Engineer: The target is a putative zinc ribbon domain-containing protein from Bacillota, or possibly one domain of it: MEKLFCQSCGMPMNEEVLGTNSDGTKNTEYCIYCYKEGSFTSPNTTLEQMIEECVPFMKENGMEEAEARRILNDQLPKLKRWSK

The starting design is a 67-residue minibinder: MSEEEKRELLLKKQRELKRRFNSGEFKSEEGTFRAAYKILTELAEKGVKPAPAQIVMYQLVMMLLNQ

A model of the two together, with the target as the first chain:
């Protein structure tokens, strides 16, 4: 399944990784790792806090800190969870 | 596992995926994401938090595909 992307993390989704709603049905906007039983697994994290958590790992992949922040600030708001 | 060990496991898996990609193991974009999902499943089974792991793994794959 190649046409659905998790609106919290960006990962492509298939039927095996769909999140779950509060009534147990599958959610097609968020993956199971981000969204379970009608709630985000990190429900109180702001966009800014999530960016700060991600940056050290992106730096370990060889990315400069400023570049990592720029990419996250550009891309995450395009996802429904992080947009206004 | 301690939280430090979980963090180190995520870092190790990121380096492993990068090495596998650069060695030519994956034949397609889909294959690379499949490997990333397998890693995320393993991390979740060991108690590594899905965030930031999900986001950083996506960004790693995108970085590799665009290099």
């Amino acid at each position: 399944m190649e046409k659905l992307f998790c609106q919290s993390c960006g990962m492509p989704m298939n039927e095996e990784v769909l999140g779950t709603n509060s009534d147990g049905t599958k959610n097609t906007e968020y993956c199971i790792y981000c969204y379970k039983e009608g709630s985000f697994t990190s429900p109180n994290t702001t966009l800014e806090q999530m960016i700060e958590e991600c940056v050290p790992f992106m730096k370990e992949n060889g990315m400069e800190e400023a570049e990592a922040r720029r990419i996250l600030n550009d891309q995450l708001p395009k996802l429904k969870r992080w947009s206004k | 596992m301690s939280e430090e060990e979980k963090r180190e496991l995520l870092l190790k898996k990121q380096r492993e995926l990068k090495r596998r990609f650069n060695s030519g193991e994956f034949k397609s974009e889909e294959g690379t994401f499949r490997a990333a999902y397998k890693i995320l499943t393993e991390l979740a089974e060991k108690g590594v938090k899905p965030a930031p792991a999900q986001i950083v793994m996506y960004q790693l794959v995108m970085m590799l595909l665009n290099q």

How do the two meet?

Analyst: Every structure here is computed, not measured, and each effect rests on a prediction model's rating of the interface. Binder helix 3 sets Ile55 and Val56 against a largely nonpolar target surface of Cys9, Met50, Cys54, Phe57 and Leu76. On one side, helix 1 runs along target Phe57, Glu60 and Asn61. On the other, helix 2 brings Phe33 and Tyr37 to the target's loops around Met11, Pro12 and Tyr33.

Engineer: Would ordering Leu11Ser give me a better binder than I have now?

Analyst: No, the prediction is an equivalent binder, so the starting design stays. In helix 1, Leu11 rests against target Phe57 and Glu60. Serine gives up that packing but hydrogen-bonds to Glu60, which may even out the trade.

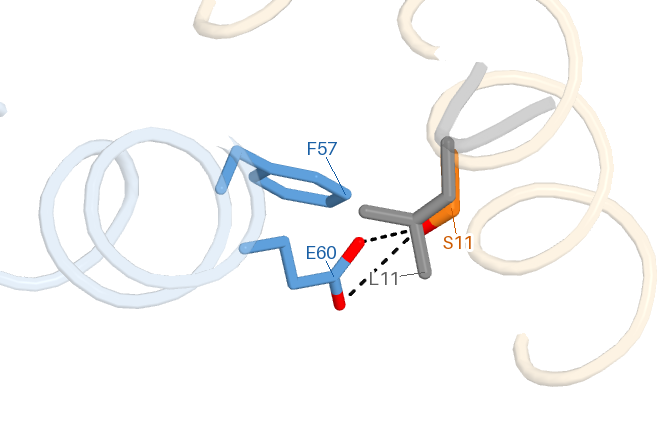
Leu11Ser beside target Phe57 and Glu60, with the old side chain gray, the new one orange and target residues blue. Each close-up shows one of several predicted models, with close polar atoms joined by dashes; a bond that most other predictions lack is treated as absent in the text.

Engineer: Tell me plainly whether Phe33Asp + Ile55Val helps or harms binding.

Analyst: It harms predicted binding severely. Binder Phe33 covers target Met11 and Pro12, whereas aspartate leaves them for a salt bridge with target Lys3. In helix 3, the shorter valine no longer reaches target Leu76. Both substitutions remove nonpolar contact, so either could be responsible.

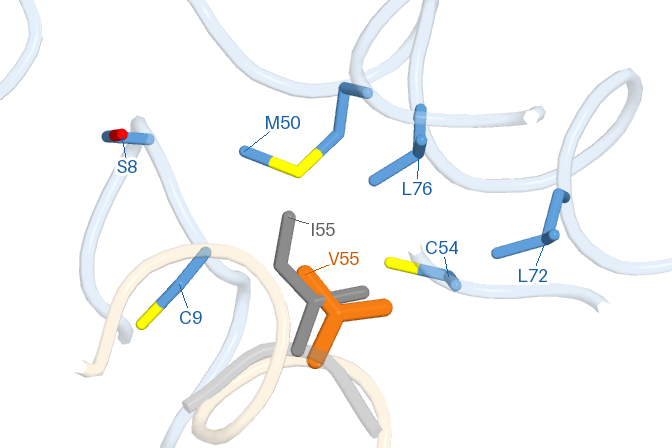
Ile55Val among target Cys9, Met50, Cys54 and Leu76.

Engineer: Is Ile55Trp harmful or helpful to the complex?

Analyst: Harmful, as modelled. Tryptophan keeps target Cys54 and Leu76 and reaches Leu72 and Gln75, but loses Cys9 and Met50. Its binder neighbours Gln54 and Val56 also lose contacts, suggesting that the ring is too bulky to sit where isoleucine does.

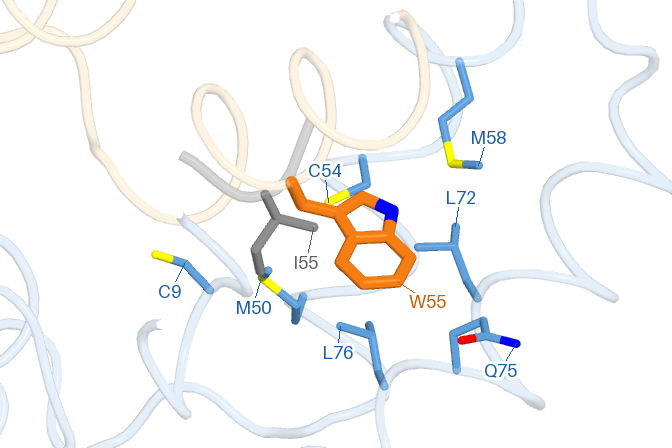
Ile55Trp with target Cys9, Met50, Cys54, Leu72, Gln75 and Leu76.

Engineer: Would the Asn22Lys mutant be a stronger or a weaker candidate?

Analyst: Neither; it seems equivalent in the prediction and is not kept. At this helix 1 position, neither side chain makes lasting contact with the target, so the added charge has no evident partner.

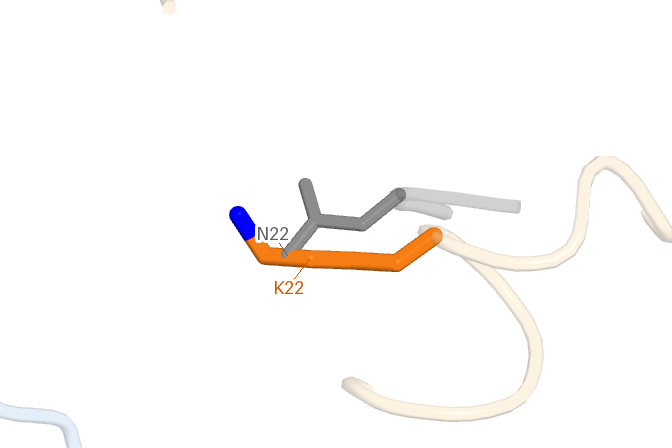
Asn22Lys, with no target residue near enough to be drawn.

Engineer: What would you expect if Leu11Asn + Leu60Ser were tested against the target?

Analyst: Expect stronger binding, probably, and this becomes the best design so far. Binder Asn11 lies against target Phe57 and Glu60, as leucine does. In helix 3, Ser60 replaces leucine's packing against target Asn61 with a hydrogen bond, while binder Met63 loses touch with that asparagine. A hydroxyl plausibly suits the polar amide better, but the credit belongs to the pair.

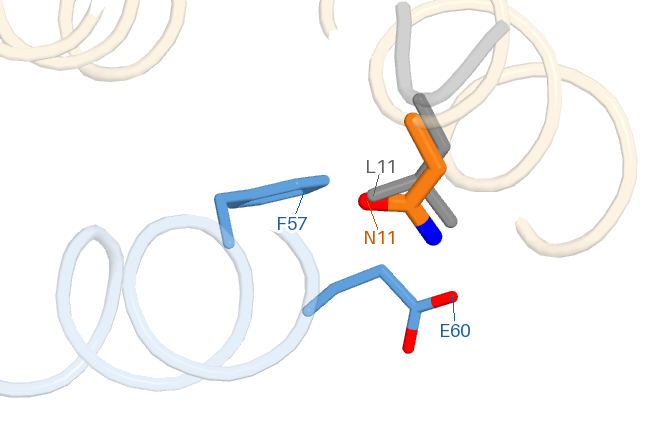
Leu11Asn next to target Phe57 and Glu60.

Engineer: With that pair in place, would ordering Phe33Asn give me a better binder?

Analyst: No, a far worse one is predicted. Asparagine keeps the contact with target Pro12 but loses Met11. Binder Leu40 picks up that methionine, yet apparently cannot replace an aromatic ring lying against it.

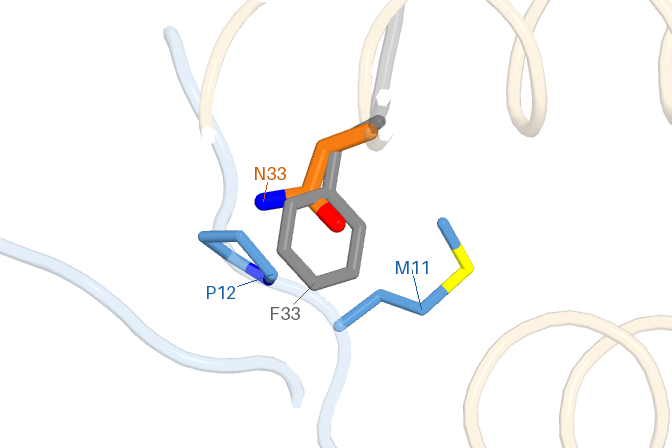
Phe33Asn beside target Met11 and Pro12.

Engineer: Does Pro52Arg + Ile55Val help or harm binding?

Analyst: Neither, really, according to the model, so the pair is left out. In the binder's loop, Pro52 touches target Glu53 and Cys54. Arginine loses Cys54, but forms a salt bridge with Glu53, hydrogen-bonds to target Thr45 and lies along Met50. Valine again falls short of target Leu76. Gains may offset losses, or both substitutions may matter little.

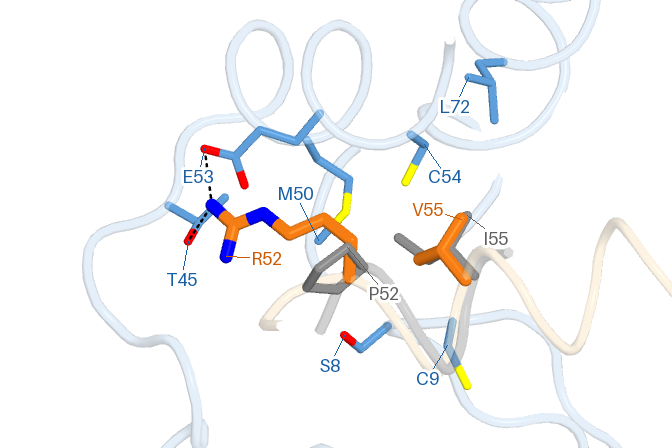
Pro52Arg + Ile55Val with target Cys9, Thr45, Met50, Glu53 and Cys54.

Engineer: Is Phe33Tyr + Lys49His harmful or helpful to the complex?

Analyst: Harmful, by the prediction. The new tyrosine holds target Pro12 but not Met11. In the binder's loop, Lys49 forms a salt bridge with target Glu53, whereas histidine only grazes target Thr41. Either loss could contribute.

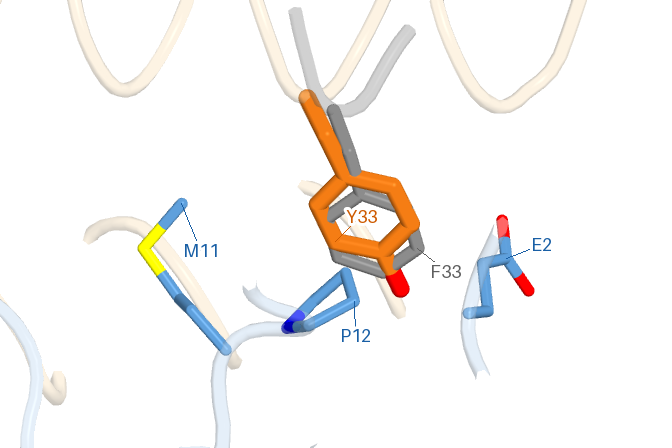
Phe33Tyr near target Glu2, Met11 and Pro12.

Engineer: Would Leu10Gln + Met63Glu make a stronger or a weaker candidate?

Analyst: Much weaker, it seems, and the model cannot place it reliably on the target. In the best design so far, Leu10 in helix 1 leans on target Phe57, and Met63 in helix 3 meets the target's own Met63. Making both polar may strip away useful hydrophobic contact, though the new contacts are unknown.

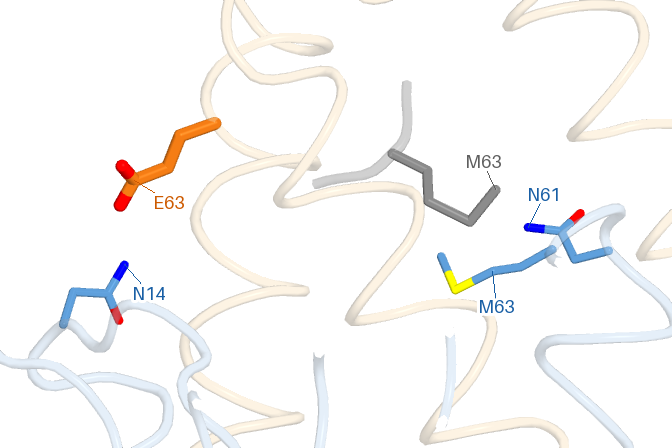
Met63Glu, laid onto the earlier design's pose, near target Asn14, Asn61 and Met63.

Engineer: What would you expect from Val56Lys?

Analyst: Expect far weaker binding, with no dependable bound arrangement. Binder Val56 sits against target Cys54 and Phe57. A long, charged side chain would probably pay heavily for shedding water in that nonpolar spot.

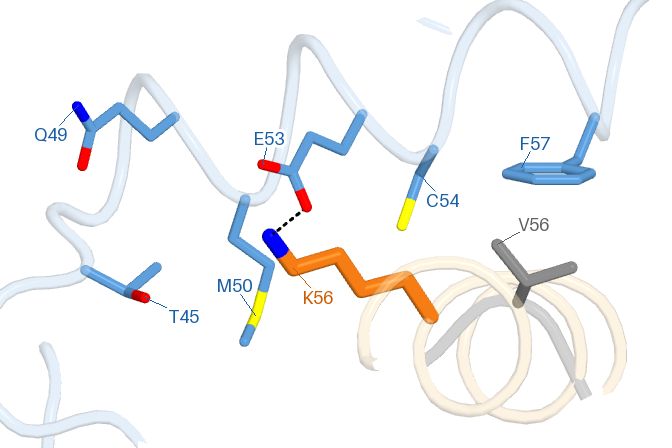
Val56Lys with target Met50, Glu53, Cys54 and Phe57.

Engineer: Would ordering Ala51Asp + Gln59Tyr improve on what I have?

Analyst: No, it is predicted to be far worse, and its placement is uncertain. Ala51 in the binder's loop touches target Met50, while Gln59 in helix 3 lies against target Met58 and hydrogen-bonds to Gln75. A charge beside methionine or a large ring in place of the amide could each be at fault.

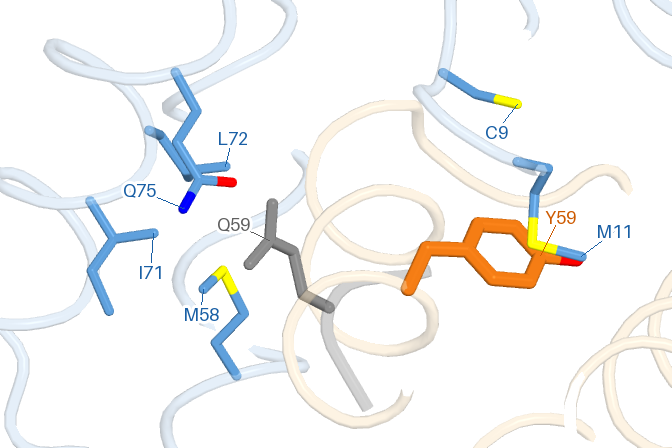
Gln59Tyr, laid onto the earlier design's pose, among target Met58, Ile71, Leu72 and Gln75.

Engineer: Tell me plainly whether Ala36Ile + Tyr58Asp helps or harms.

Analyst: It harms computed binding greatly, leaving no trustworthy complex. Ala36 in helix 2 just brushes target Met11, and Tyr58 in helix 3 covers target Gly10 and Met11. Isoleucine might crowd that patch, and aspartate replaces its aromatic cover with a charge, but the effects cannot be separated.

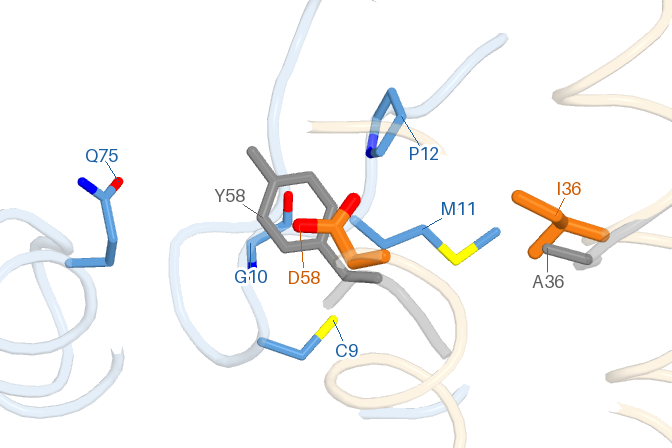
Ala36Ile + Tyr58Asp around target Cys9, Gly10, Met11 and Pro12.

Engineer: Is Phe33Tyr alone harmful or helpful?

Analyst: Harmful in the model, even without Lys49His. Tyrosine again keeps target Pro12 and loses Met11. Aspartate and asparagine lose that methionine too, which suggests that this position needs a plain nonpolar ring to engage it.

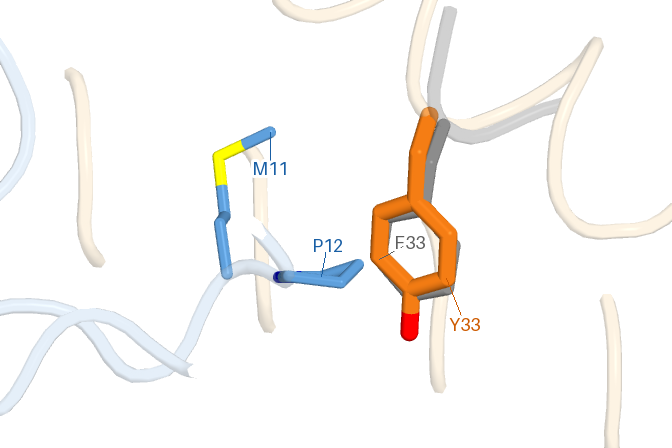
Phe33Tyr beside target Met11 and Pro12.

Engineer: Would the Pro50Gly mutant be a stronger or a weaker candidate?

Analyst: Stronger, the prediction suggests, and it joins the best design so far. Binder Pro50 rests on target Tyr33 and Thr41, while glycine only skims target Thr41 and Ser42. However, the backbone of binder Ala51 now hydrogen-bonds to target Ser42, binder Gln14 bonds to target Asn61, and binder Thr41 settles against target Tyr33. A more flexible loop may let these other residues seat better.

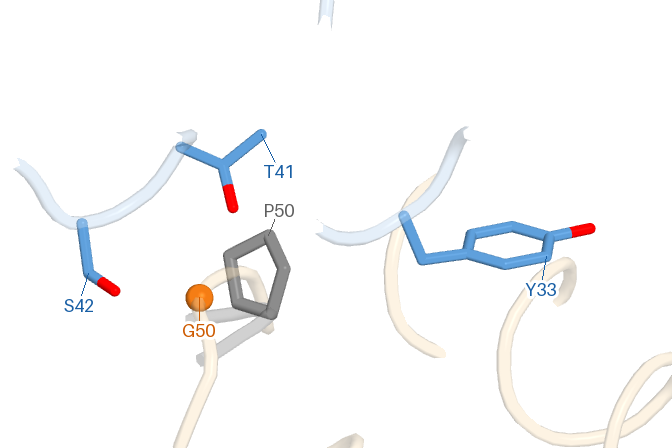
Pro50Gly near target Tyr33, Thr41 and Ser42.

Engineer: What would you expect if Gln59Glu + Ser60Ala were applied to that design?

Analyst: Expect much weaker binding, likely. In helix 3, Glu59 stays against target Met58 but loses the hydrogen bond to target Gln75, and Ala60 has no hydroxyl to bond with target Asn61. Hydrogen bonds from binder Gln14 to the target's Phe57 backbone and from binder Ala51 to target Ser42 also disappear. These polar links appear to matter, though each substitution's share is unknown.

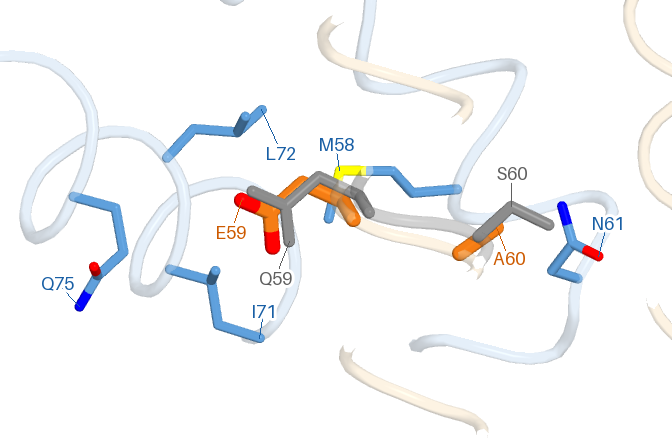
Gln59Glu + Ser60Ala with target Met58, Asn61 and Gln75.

Engineer: Would ordering Thr41Asp give me a better binder?

Analyst: Yes, a better one is predicted, and it is carried forward. In helix 2, both threonine and aspartate touch target Tyr33 and hydrogen-bond to it. Elsewhere, binder Lys18 gains a bond to the backbone of target Asn61. A carboxylate may accept the tyrosine's hydrogen bond more strongly, but the local contacts alone do not explain the gain.

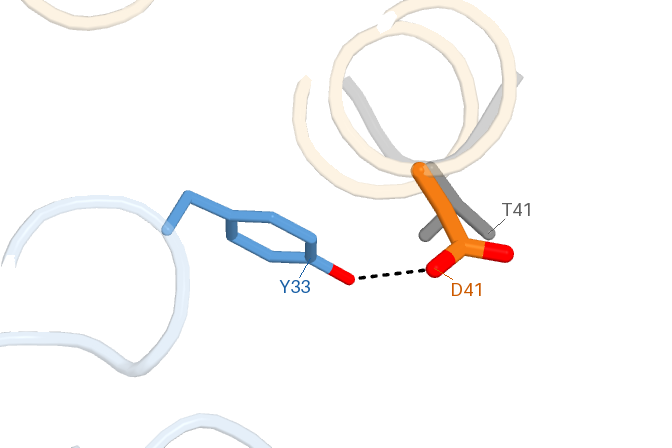
Thr41Asp beside target Tyr33.

Engineer: Plainly, does Val56Tyr help or harm?

Analyst: It harms modelled binding badly. Tyrosine leaves target Cys54, spreads over Phe57, Met58 and Asn61, and hydrogen-bonds to the Phe57 backbone. Binder Gln14 loses its own bond to that backbone, and binder Lys18 loses its bond to target Asn61. The large ring seems to gain its contacts at the expense of helix 1.

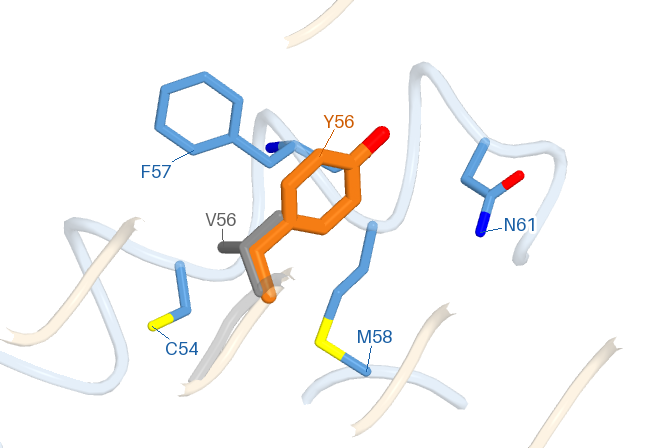
Val56Tyr among target Cys54, Phe57, Met58 and Asn61.

Engineer: Is Tyr37Phe harmful or helpful to the complex?

Analyst: Harmful, as computed. This helix 2 ring still meets target Met11, Pro12, Val17 and Tyr33, but loses Cys31 and the hydrogen bond to the Pro12 backbone. Binder Lys18 also loses its bond to target Asn61. Since only the hydroxyl is removed, it probably helps anchor the ring.

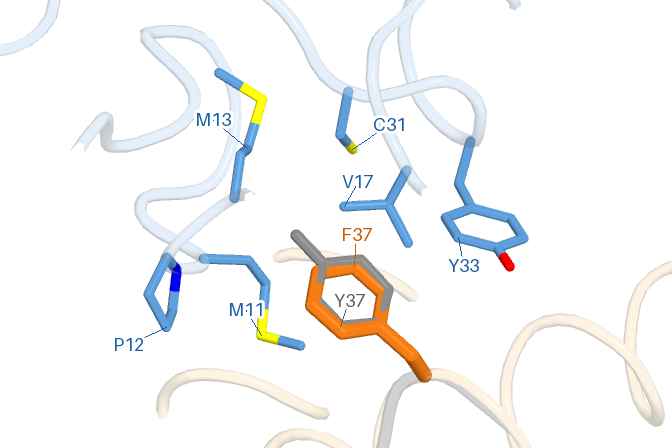
Tyr37Phe with target Met11, Pro12, Val17, Cys31 and Tyr33.

Engineer: Would the Gln14Lys mutant be stronger or weaker?

Analyst: Neither; its predicted binding is about the same, so glutamine stays. From helix 1, lysine keeps the hydrogen bonds to target Asn61 and the Phe57 backbone, and adds a salt bridge with target Glu60. Its packing against Asn61 is lost, as is binder Lys18's bond to that residue, perhaps cancelling the gain.

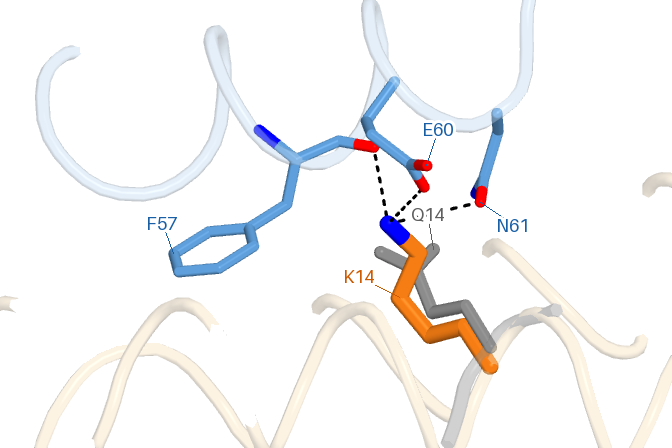
Gln14Lys near target Phe57, Glu60 and Asn61.

Engineer: Which design ranks best overall?

Analyst: The one carrying Leu11Asn + Thr41Asp + Pro50Gly + Leu60Ser. Its predicted binding is far better than the starting design's, and its interface is modelled with confidence. Its sequence is: MSEEEKRELLNKKQRELKRRFNSGEFKSEEGTFRAAYKILDELAEKGVKGAPAQIVMYQSVMMLLNQ

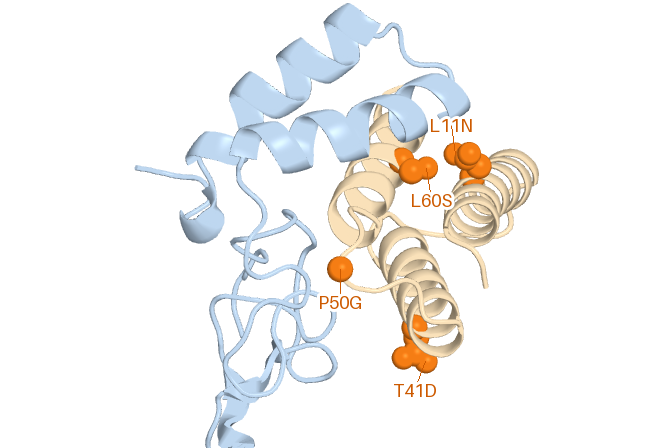
The whole final complex, with the target pale blue, the binder pale orange and the side chains that differ from the start as orange spheres.

Engineer: What does this target want from a binder?

Analyst: The predictions favor compact, nonpolar side chains at the centre, with binder Ile55 and Val56 against the surface around target Cys54. Valine at 55 is tolerated alongside Pro52Arg. Over target Met11 and Pro12, they favor phenylalanine at binder position 33 and tyrosine, with its hydroxyl, at 37. Binder Tyr58 and Leu10 look worth keeping too, though that evidence comes from paired substitutions.

Around this core, they favor hydrogen-bonding partners: binder Asp41 for target Tyr33, glutamine or lysine at 14 for the target's Phe57 backbone and, again judging from pairs, binder Gln59 and Ser60 for target Gln75 and Asn61. Glycine is preferred to proline at loop position 50. On the binder, they argue against a bulky ring at 55 or 56, a lysine at 56, added polarity at 33, and removing the hydroxyl at 37.